# Reading an antibody interface on a DUF1659 protein, mutation by mutation

The most distinctive residue of this site is its only tyrosine, which sits on a strand near a short loop and a helix rich in alanine and leucine. The target is a DUF1659 domain-containing protein from Metabacillus fastidiosus, possibly just one domain of it, and the binder is an antibody Fv.

Target sequence: MPVKKSLMTRSLVLLKNEGIDENGKSVLKRYTYPHINEGATNDSLFAAGNALASLYKGTTPAINTLDNSLLYQ

Starting Fv: VH: EVQLLESGGGLVQPGGSLRLSCAASGFTISNAIMSWVRQAPGKGLEWVSTIISVVNQPYDAESVKGRFTISRDNSKNTLYLQMNSLRAEDTAVYYCAKLIWYSVNGRTYNYLDPWGQGTLVTVSS VL: QSALTQPRSVSGSPGQSVTISCTGTRSDIGGGGSVSWYQQHPGKAPKVIIYDVSKRRSGVPDRFSGSKSGNTASLTISGLQAEDEADYYCSAREKIKQLFGGGTKVTVL

The two are predicted to dock like this:
């Protein structure tokens, strides 16, 4: 039987670079929005990520998803 | 063909409640950023509320915060505005609109397109 | 009280040009801020005609143009026609908050 994969949960993850600390290291913050429905398109997630990024200081190096999937037969 | 159709407007007394609906067709509201904008008779446009549907995050104008609640029902492809503690100054035509928001090469584009036809809410004794 | 300032009215004869100003602040119109313009005929819903300062929405005649300088955006209607008689609203964004101008009535004489 071929192994199948089913998306169980998805979160939108916004990575922000909020500046540098006193030691010259980047201050990275991670903002997670859970419970994204499986019907969300990549374009809609990217648009949401950009809108949400406007609420936080700093640049936005990444807009990611965090996916949890079941493997089964 | 993308379309928005508001309903639920009417006459209500001060302190009352009303729920507006905005039925969407031609696109899926669960993937959209949606807004309510109102226009008092003879006056200009005023932003009321926005929801980032995919993450279910609402944002309200100060004039309605705590009284109005934007929401959506993805199974009905419908946007809602629950209006409580209504006041005379809430009298307006209420429009729903899709908020286009995206970035290309570091430039952000945002504008409202399309708009529904509007639904009139009158708050009067 | 609108967050963006527009003249209450402008007028012109057919074929002339009219310009509508929209003044805000560094946090909305200024910098790299996106500006949009909406046309509203009486009894109708608004419709976007210009977005991202100067881009025309599909189907909008090229006699409509937009620009900005500093904290002031401008909509220019060249070759004014009777159907251009409407109310015009500018809009900009301060984070998630949508701002509108008070509206400008364009009258064709």
């Amino acid at each position: 039987m071929p192994v199948k994969k089913s998306l169980m949960t998805r979160s939108l993850v916004l990575l922000k670079n909020e500046g540098i600390d006193e030691n010259g290291k980047s201050v990275l913050k991670r903002y997670t929005y859970p419970h994204i429905n499986e019907g969300a398109t990549n374009d809609s997630l990217f648009a949401a990520g950009n809108a949400l990024a406007s609420l936080y200081k700093g640049t936005t190096p990444a807009i990611n998803t965090l996916d949890n999937s079941l493997l089964y037969q | 063909e993308v379309q928005l159709l508001e309903s639920g407007g009417g006459l209500v007394q001060p302190g009352g409640s009303l729920r507006l609906s905005c039925a969407a067709s031609g696109f899926t509201i669960s993937n959209a950023i949606m807004s309510w904008v109102r226009q008092a008779p003879g006056k200009g446009l005023e932003w009321v509320s926005t929801i980032i549907s995919v993450v279910n995050q609402p944002y309200d104008a100060e004039s309605v915060k705590g009284r109005f609640t934007i929401s959506r029902d993805n199974s009905k492809n419908t946007l809602y505005l629950q209006m409580n503690s209504l006041r005379a100054e809430d009298t307006a035509v209420y429009y729903c609109a899709k908020l286009i928001w995206y970035s290309v090469n570091g430039r952000t584009y945002n504008y409202l397109d399309p708009w529904g036809q509007g639904t009139l809410v009158t708050v009067s004794s | 009280q609108s967050a963006l300032t527009q003249p209450r009215s402008v007028s012109g004869s057919p074929g002339q040009s009219v310009t509508i100003s929209c003044t805000g602040t560094r946090s909305d119109i200024g910098g790299g801020g996106s500006v949009s313009w909406y046309q509203q005929h009486p009894g109708k819903a608004p419709k976007v005609i210009i977005y991202d300062v100067s881009k025309r929405r599909s189907g909008v005649p090229d006699r409509f143009s937009g620009s900005k300088s500093g904290n002031t955006a401008s909509l220019t209607i060249s070759g004014l026609q009777a159907e251009d008689e409407a109310d015009y609203y500018c809009s900009a964004r301060e984070k998630i908050k949508q701002l509108f101008g008070g509206g400008t009535k364009v009258t064709v004489l």

Every structure and outcome here is a computed view of the interface, and none is a lab measurement. Binder residues carry HC (heavy chain) or LC (light chain), unprefixed residues are the target's, and numbering runs sequentially along each chain instead of following an antibody scheme.

The tyrosine is Y33, with L12 also on a strand. The loop includes H35, I36, N37 and G39 to T41, and the helical face runs from S44 to L55. Each variant is built on the current lead, initially the starting Fv, and compared with it.

## 1. HC N31

The mutation is N to L at HC position 31, in CDR-H1. The asparagine hydrogen bonds to the T41 backbone and to S44, which it also rests against. Of the two designs, the current lead is the better predicted binder, so it stays.

Leucine touches A40 and S44 but cannot make those side-chain hydrogen bonds. New backbone bonds to N37 appear elsewhere, while HC V55 loses I36 and L52. The likely problem is a greasy side chain facing polar groups that need partners.

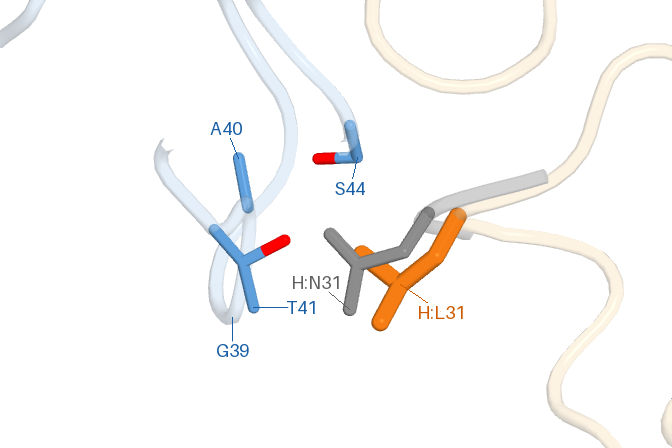
N to L at HC position 31 near G39, A40, T41 and S44, with the old side chain gray, the new one orange and the target blue. Here and below, any dashes link polar atoms that lie close in one sampled model; some don't hold up in repeat predictions, and the text doesn't count them.

## 2. HC N56 and Q57

This variant changes N to D at HC position 56 and Q to E at HC position 57, both in CDR-H2. The asparagine has no stable contact, and the glutamine lies against Y33. The predicted binding outcome is a wash, and neither mutation is kept.

HC E57 still lies against Y33, and HC D56 finds no lasting partner. N37 gains hydrogen bonds from HC S53, V54 and R72, but HC V55 loses I36 and L52, so the shifts may cancel.

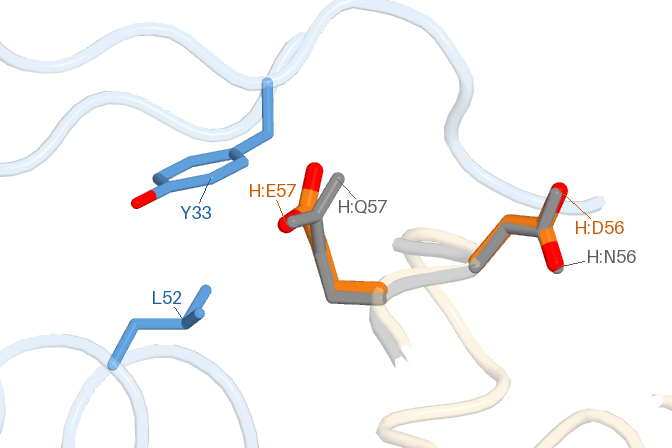
Q to E at HC position 57 and N to D at HC position 56, with Y33 and L52.

## 3. HC N56 and P58

Here N to D at HC position 56 comes with P to I at HC position 58. Neither original residue holds a contact with the target. My guess from the model is that the pair strengthens binding, and it becomes the current lead.

HC D56 only grazes N37, and HC I58 stays off the target. The backbones of HC S53 and V54 now bond to N37, and HC Q57 reaches L52, though HC V55 gives up I36 and L52. Removing proline may let the loop settle differently, but that mutation is never tested alone.

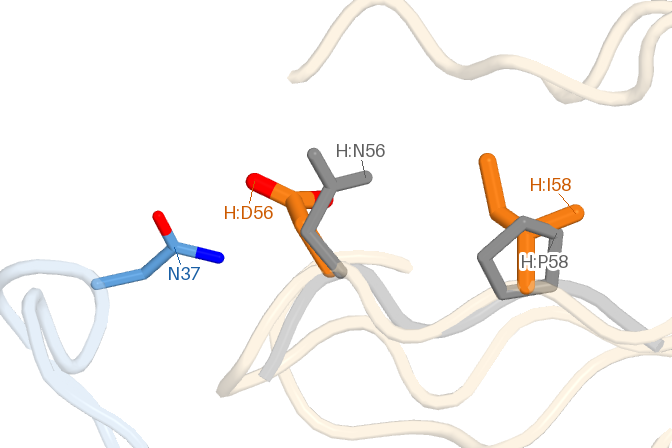
N to D at HC position 56 and P to I at HC position 58, with N37.

## 4. HC Y102 and LC R93

The mutations are Y to K at HC position 102, in CDR-H3, and R to Y at LC position 93, in CDR-L3. Neither old side chain engages the target consistently. The variant shows better predicted binding, and both carry forward.

The new side chains make no firm contact either, and the one addition is a hydrogen bond from HC D56 to N37. The effect looks indirect, and I cannot assign it to either mutation.

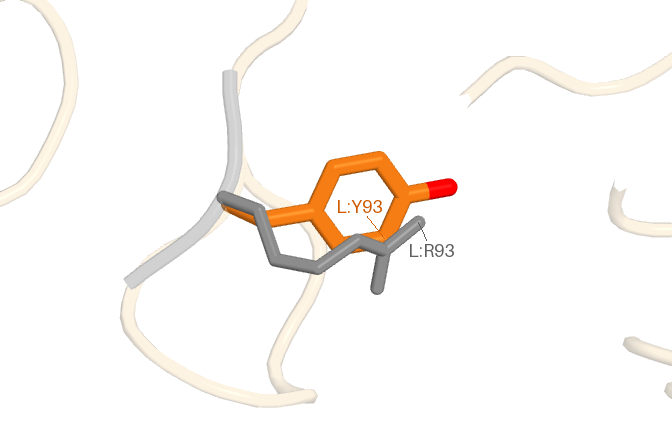
R to Y at LC position 93, with no target residue near enough to draw.

## 5. HC V54 and W101

Next are V to W at HC position 54 and W to Y at HC position 101. The valine nestles against A40 and L45 and shares a backbone hydrogen bond with N37, while the tryptophan covers N50 and A51. Of the two designs, the current lead is the better predicted binder by a wide margin.

The model cannot place this variant on the target with confidence, so there are no new contacts to read. Tryptophan may be too big for the valine's niche, although the second mutation could also contribute.

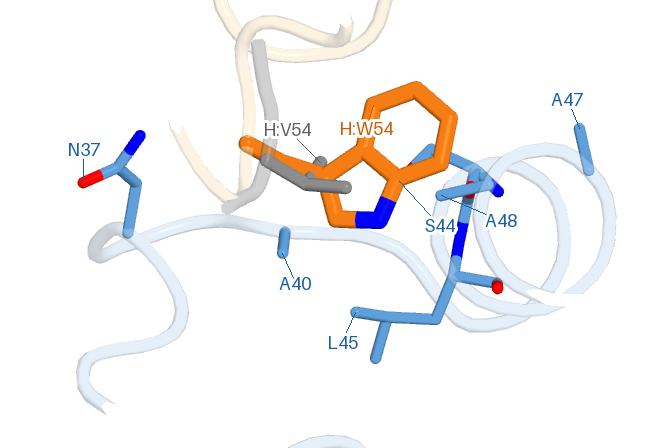
V to W at HC position 54, overlaid on the current lead's pose, with N37, A40, S44, L45, A47 and A48.

## 6. HC Q57

This time Q to E at HC position 57 comes alone. The glutamine lies against Y33 and L52. Relative to the current lead, the predicted outcome is a gain, and the glutamate is kept.

It touches the same residues, so contacts do not explain the gain. Glutamate keeps glutamine's shape and adds a negative charge, which may suit the surroundings. The same mutation was part of a neutral pair in variant 2, so its value may depend on the background.

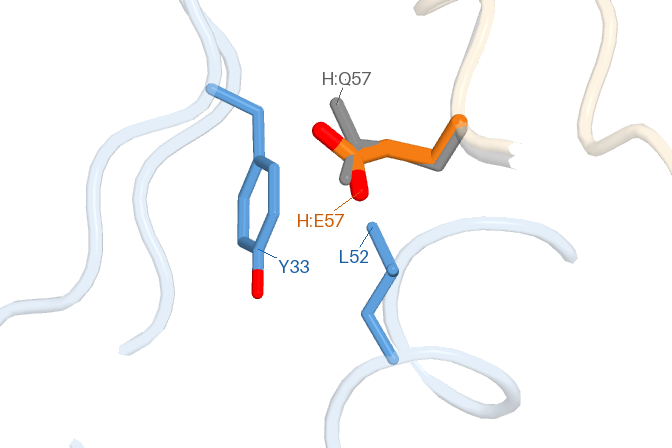
Q to E at HC position 57, with Y33 and L52.

## 7. HC S53 and V55

The mutations are S to L at HC position 53 and V to Q at HC position 55. The serine's backbone bonds to N37, and the valine sits among L12, Y33 and I36. I expect from the model that this weakens binding, so the current lead stands.

HC L53 keeps the backbone bond. HC Q55 retains Y33 and I36 and bonds to the P34 backbone, but loses L12, while HC N31 loses its hold on G39 and A40. A polar amide probably suits this hydrophobic patch poorly, though the added leucine may share the blame.

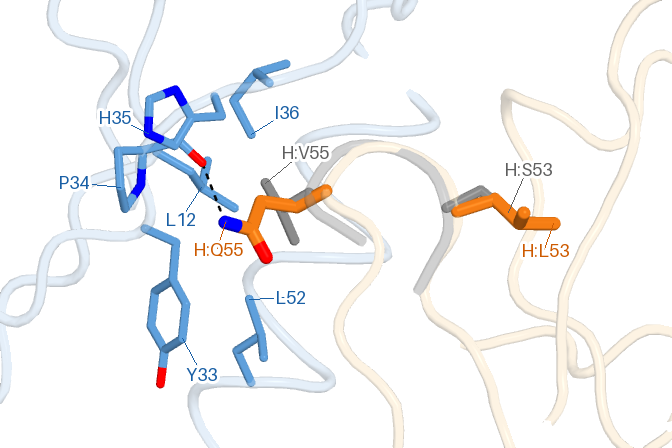
V to Q at HC position 55 and S to L at HC position 53, with L12, Y33, P34, H35, I36 and L52.

## 8. LC K95 and I96

In CDR-L3, K goes to M at LC position 95 and I to Q at LC position 96. The lysine leans on L55. The isoleucine contacts A51, L52 and L55, and its backbone bonds to S54. This variant shows much poorer predicted binding and is dropped.

LC M95 now makes a backbone bond to S54, but LC Q96 touches only L55, and HC Y59 loses L52. Thinner hydrophobic cover on the helix is a plausible cause.

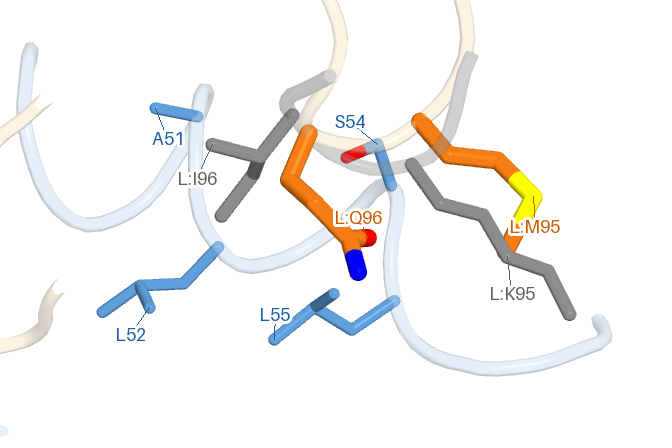
I to Q at LC position 96 and K to M at LC position 95, with A51, L52, S54 and L55.

## 9. LC I96

The single mutation is I to F at LC position 96, replacing the side chain that spans A51, L52 and L55. Between the two designs, the prediction strongly favors the current lead.

Phenylalanine keeps A51 and L55 but loses L52 and the backbone bond to S54. HC contacts with I36, A40 and A47 go too. Being hydrophobic is apparently not enough here, and the broad ring may nudge the whole Fv out of position.

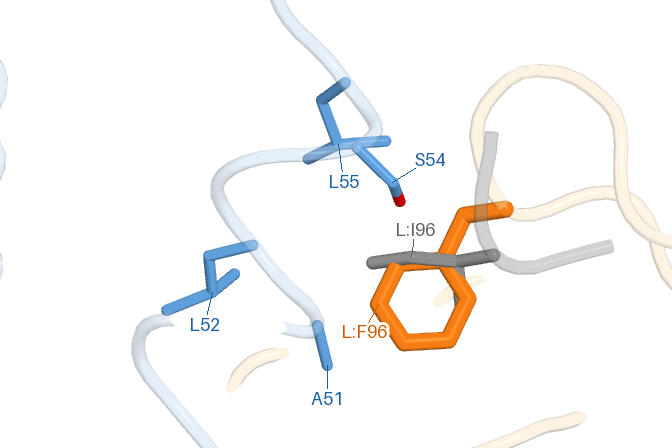
I to F at LC position 96, with A51, L52, S54 and L55.

## 10. HC N31 and W101

This variant combines N to E at HC position 31 with W to V at HC position 101. In the current lead, the asparagine bonds to S44 and the backbones of G39 and T41, and the tryptophan covers N50 and A51. The predicted outcome is a large loss, and the pair is discarded.

HC E31 bonds only to T41, which makes sense because a carboxylate cannot donate hydrogen bonds as an amide does. HC V101 reaches N50 and A51 with much less surface, and contacts with I36 and A47 fade elsewhere. Either mutation could be costly.

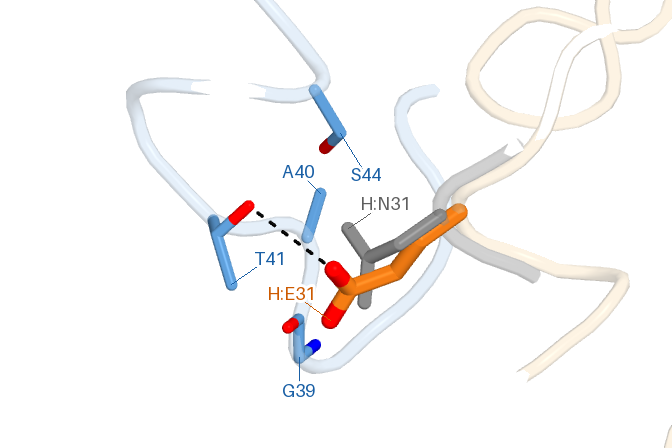
N to E at HC position 31, with G39, A40, T41 and S44.

## 11. HC Y59 and LC I96

Here Y to W at HC position 59 joins I to Q at LC position 96. Both old residues touch L52 and L55, and the isoleucine also reaches A51 and S54. My guess, going by the prediction, is that binding weakens, and the current lead stays.

HC W59 keeps both leucines and adds A51, while LC Q96 again holds only L55. The drop is smaller than in variant 8. The larger ring may fill some vacated space, but the two variants also differ at LC position 95.

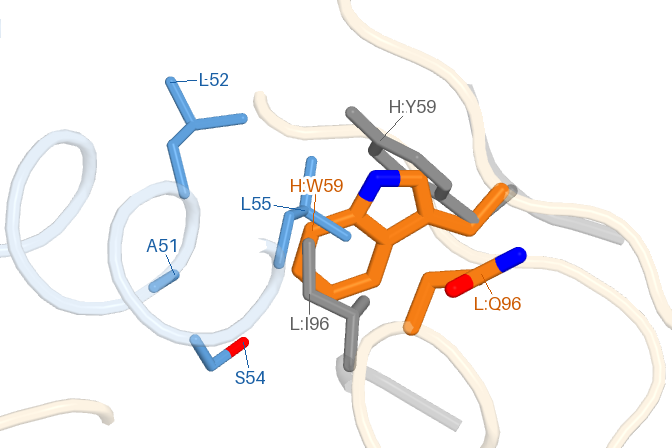
Y to W at HC position 59 and I to Q at LC position 96, with A51, L52, S54 and L55.

## 12. HC W101

The mutation is W to H at HC position 101, where the indole lies over N50 and A51. The variant shows poorer predicted binding and is not kept.

Histidine touches the same residues, and HC S103 picks up F46 as HC I33 loses A47. Since this mutation stands alone, it shows that the model prefers tryptophan here, probably because a broad ring covers the shallow alanine surface better than a small, polar one.

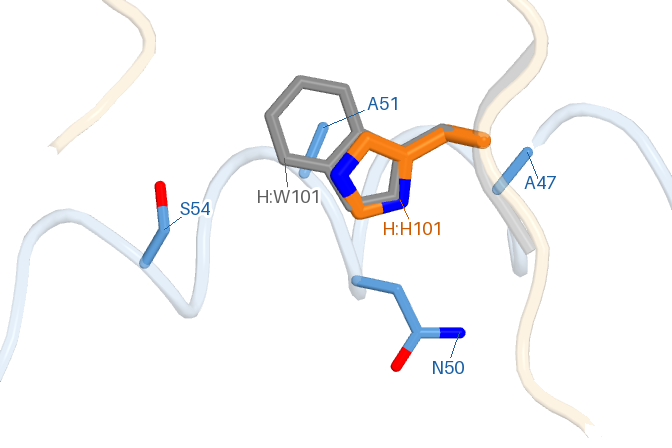
W to H at HC position 101, with A47, N50, A51 and S54.

## 13. HC Y59 and LC I96

The mutations are Y to K at HC position 59 and I to L at LC position 96, the two residues that share L52 and L55. Of the two designs, the better predicted binder is the current lead.

HC K59 makes no lasting contact, and LC L96 keeps A51 and L55 but loses L52 and the S54 bond. Neither position now covers L52, which likely matters, although their effects cannot be separated.

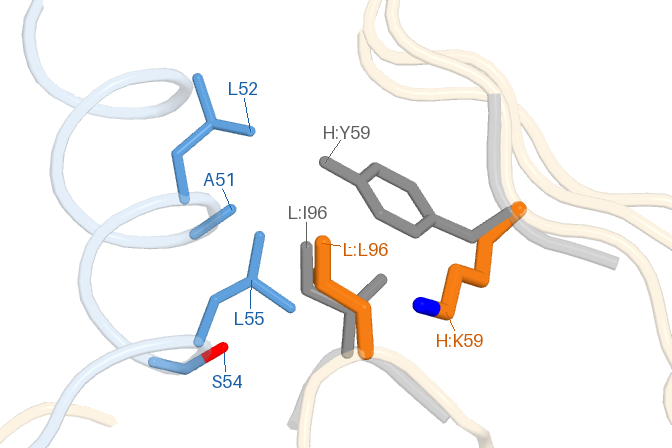
I to L at LC position 96 and Y to K at HC position 59, with A51, L52, S54 and L55.

## 14. HC I52 and LC K95

Two conservative swaps come together, I to L at HC position 52 and K to R at LC position 95. The isoleucine sits on A48 and L52, and the lysine on L55. Against the current lead, the computed outcome is a large loss, so neither is adopted.

HC L52 shifts from A48 to A51, and HC E57 and Y59 both lose the target's L52. LC R95 adds a bond to the L55 backbone and HC S53 one to the S44 backbone. I suspect the altered branching disturbs packing more than these bonds can repay, but the arginine is not ruled out.

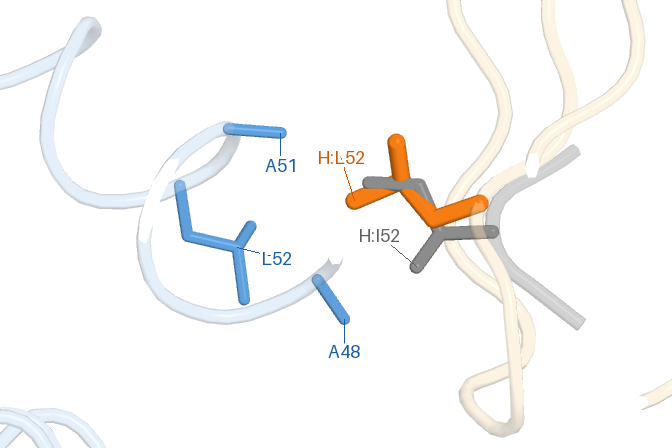
I to L at HC position 52, with A48, A51 and L52.

## 15. HC E57 and W101

This variant changes E to Y at HC position 57 and W to L at HC position 101. The glutamate touches Y33 and L52, and the tryptophan N50 and A51. My reading of the model is that binding weakens, leaving the current lead in place.

HC Y57 extends to L55, but HC Y59 loses both L52 and L55, as though displaced. HC L101 trades N50 for A47. Competition between neighboring rings and the missing indole are both plausible causes.

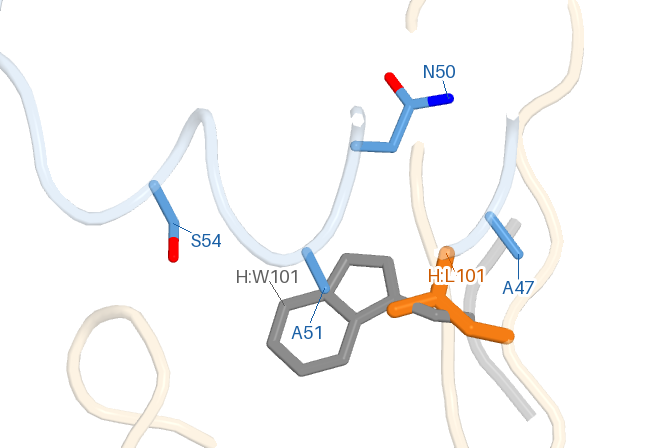
W to L at HC position 101, with A47, N50, A51 and S54.

## 16. HC W101 and LC I96

The mutations are W to F at HC position 101 and I to L at LC position 96. The old residues both touch A51, with the tryptophan extending to N50 and the isoleucine to L52, S54 and L55. The variant shows poorer predicted binding and is set aside.

Both replacements keep their packing partners, though the S54 bond and the HC I33 contact with A47 disappear, and HC S103 gains F46. Touching the same residues probably does not mean fitting them equally well.

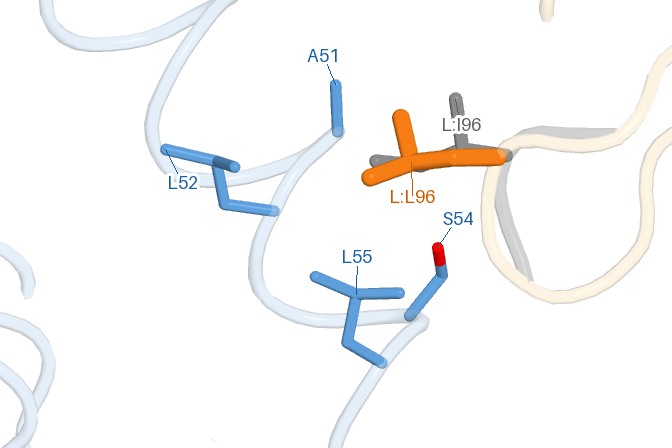
I to L at LC position 96, with A51, L52, S54 and L55.

## 17. HC I33 and LC Y93

Here I goes to R at HC position 33 and Y to L at LC position 93. The isoleucine rests on A47, and the tyrosine just brushes S54. Of the two designs, the current lead is predicted to be far the better binder.

No reliable bound arrangement emerges for the variant. A long, charged arginine facing the small alanines of the helix is my main suspect, though this pair cannot prove it.

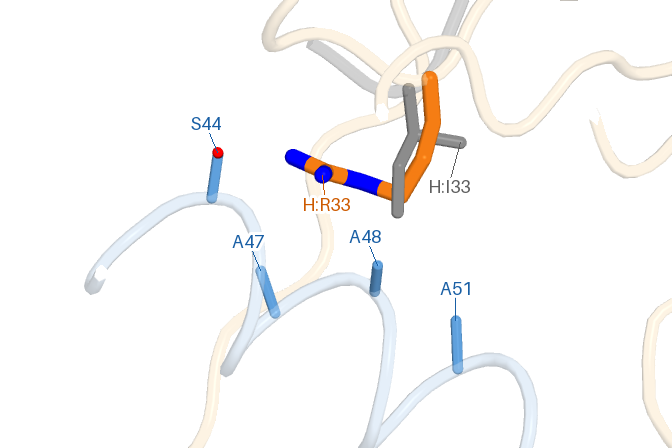
I to R at HC position 33, with S44, A47, A48 and A51.

## 18. LC Y93

The mutation is Y to T at LC position 93, where the ring makes only glancing contact with S54. The predicted binding outcome is a wash, so the tyrosine stays.

Threonine makes no stable contact, and LC K95 now touches S54, suggesting that the ring is dispensable. The LC I96 bond to S54 and the HC I33 contact with A47 also vanish at no clear cost, so their loss alone probably does not explain the earlier drops.

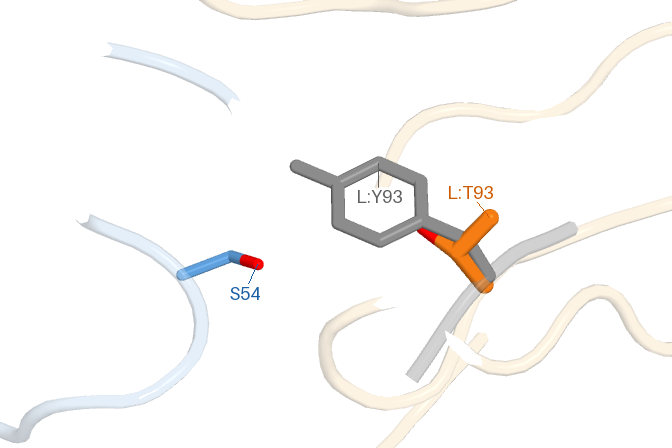
Y to T at LC position 93, with S54.

## What the predictions favor on this target

The best design is variant 6, which has a confidently modelled interface and is predicted to bind far better than the starting Fv. It carries D56, E57, I58 and K102 on the HC and Y93 on the LC.

Final Fv: VH: EVQLLESGGGLVQPGGSLRLSCAASGFTISNAIMSWVRQAPGKGLEWVSTIISVVDEIYDAESVKGRFTISRDNSKNTLYLQMNSLRAEDTAVYYCAKLIWKSVNGRTYNYLDPWGQGTLVTVSS VL: QSALTQPRSVSGSPGQSVTISCTGTRSDIGGGGSVSWYQQHPGKAPKVIIYDVSKRRSGVPDRFSGSKSGNTASLTISGLQAEDEADYYCSAYEKIKQLFGGGTKVTVL

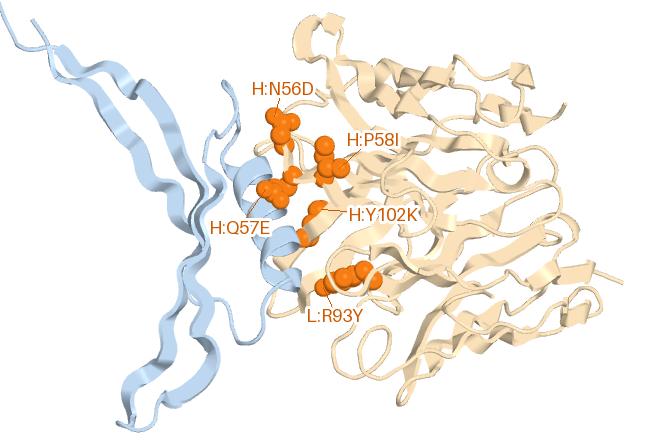
The final complex, with the target pale blue, the binder pale orange and the side chains that differ from the start as orange spheres.

On the helix, the predictions favor closely fitted hydrophobic side chains: isoleucine at HC positions 33 and 52 and LC position 96, tryptophan at HC position 101, and an aromatic ring at HC position 59. Together these cover A47, A48, A51, L52 and L55. Single mutations support LC I96 and HC W101, while the case for the others rests on pairs.

At the loop and strands, they favor an amide at HC position 31 to bond with G39, T41 and S44, and CDR-H2 backbone bonds to N37. The compact valines at HC positions 54 and 55 suit the neighboring hydrophobic patches, and glutamate at HC position 57 is preferred to glutamine beside Y33.

The predicted gains come from the edges of the interface, mostly at residues with little direct contact. In the core, the predictions argue against extra bulk in tight spots, polar or charged groups on the hydrophobic patches, a smaller side chain at HC position 101, and assuming that leucine can stand in for isoleucine.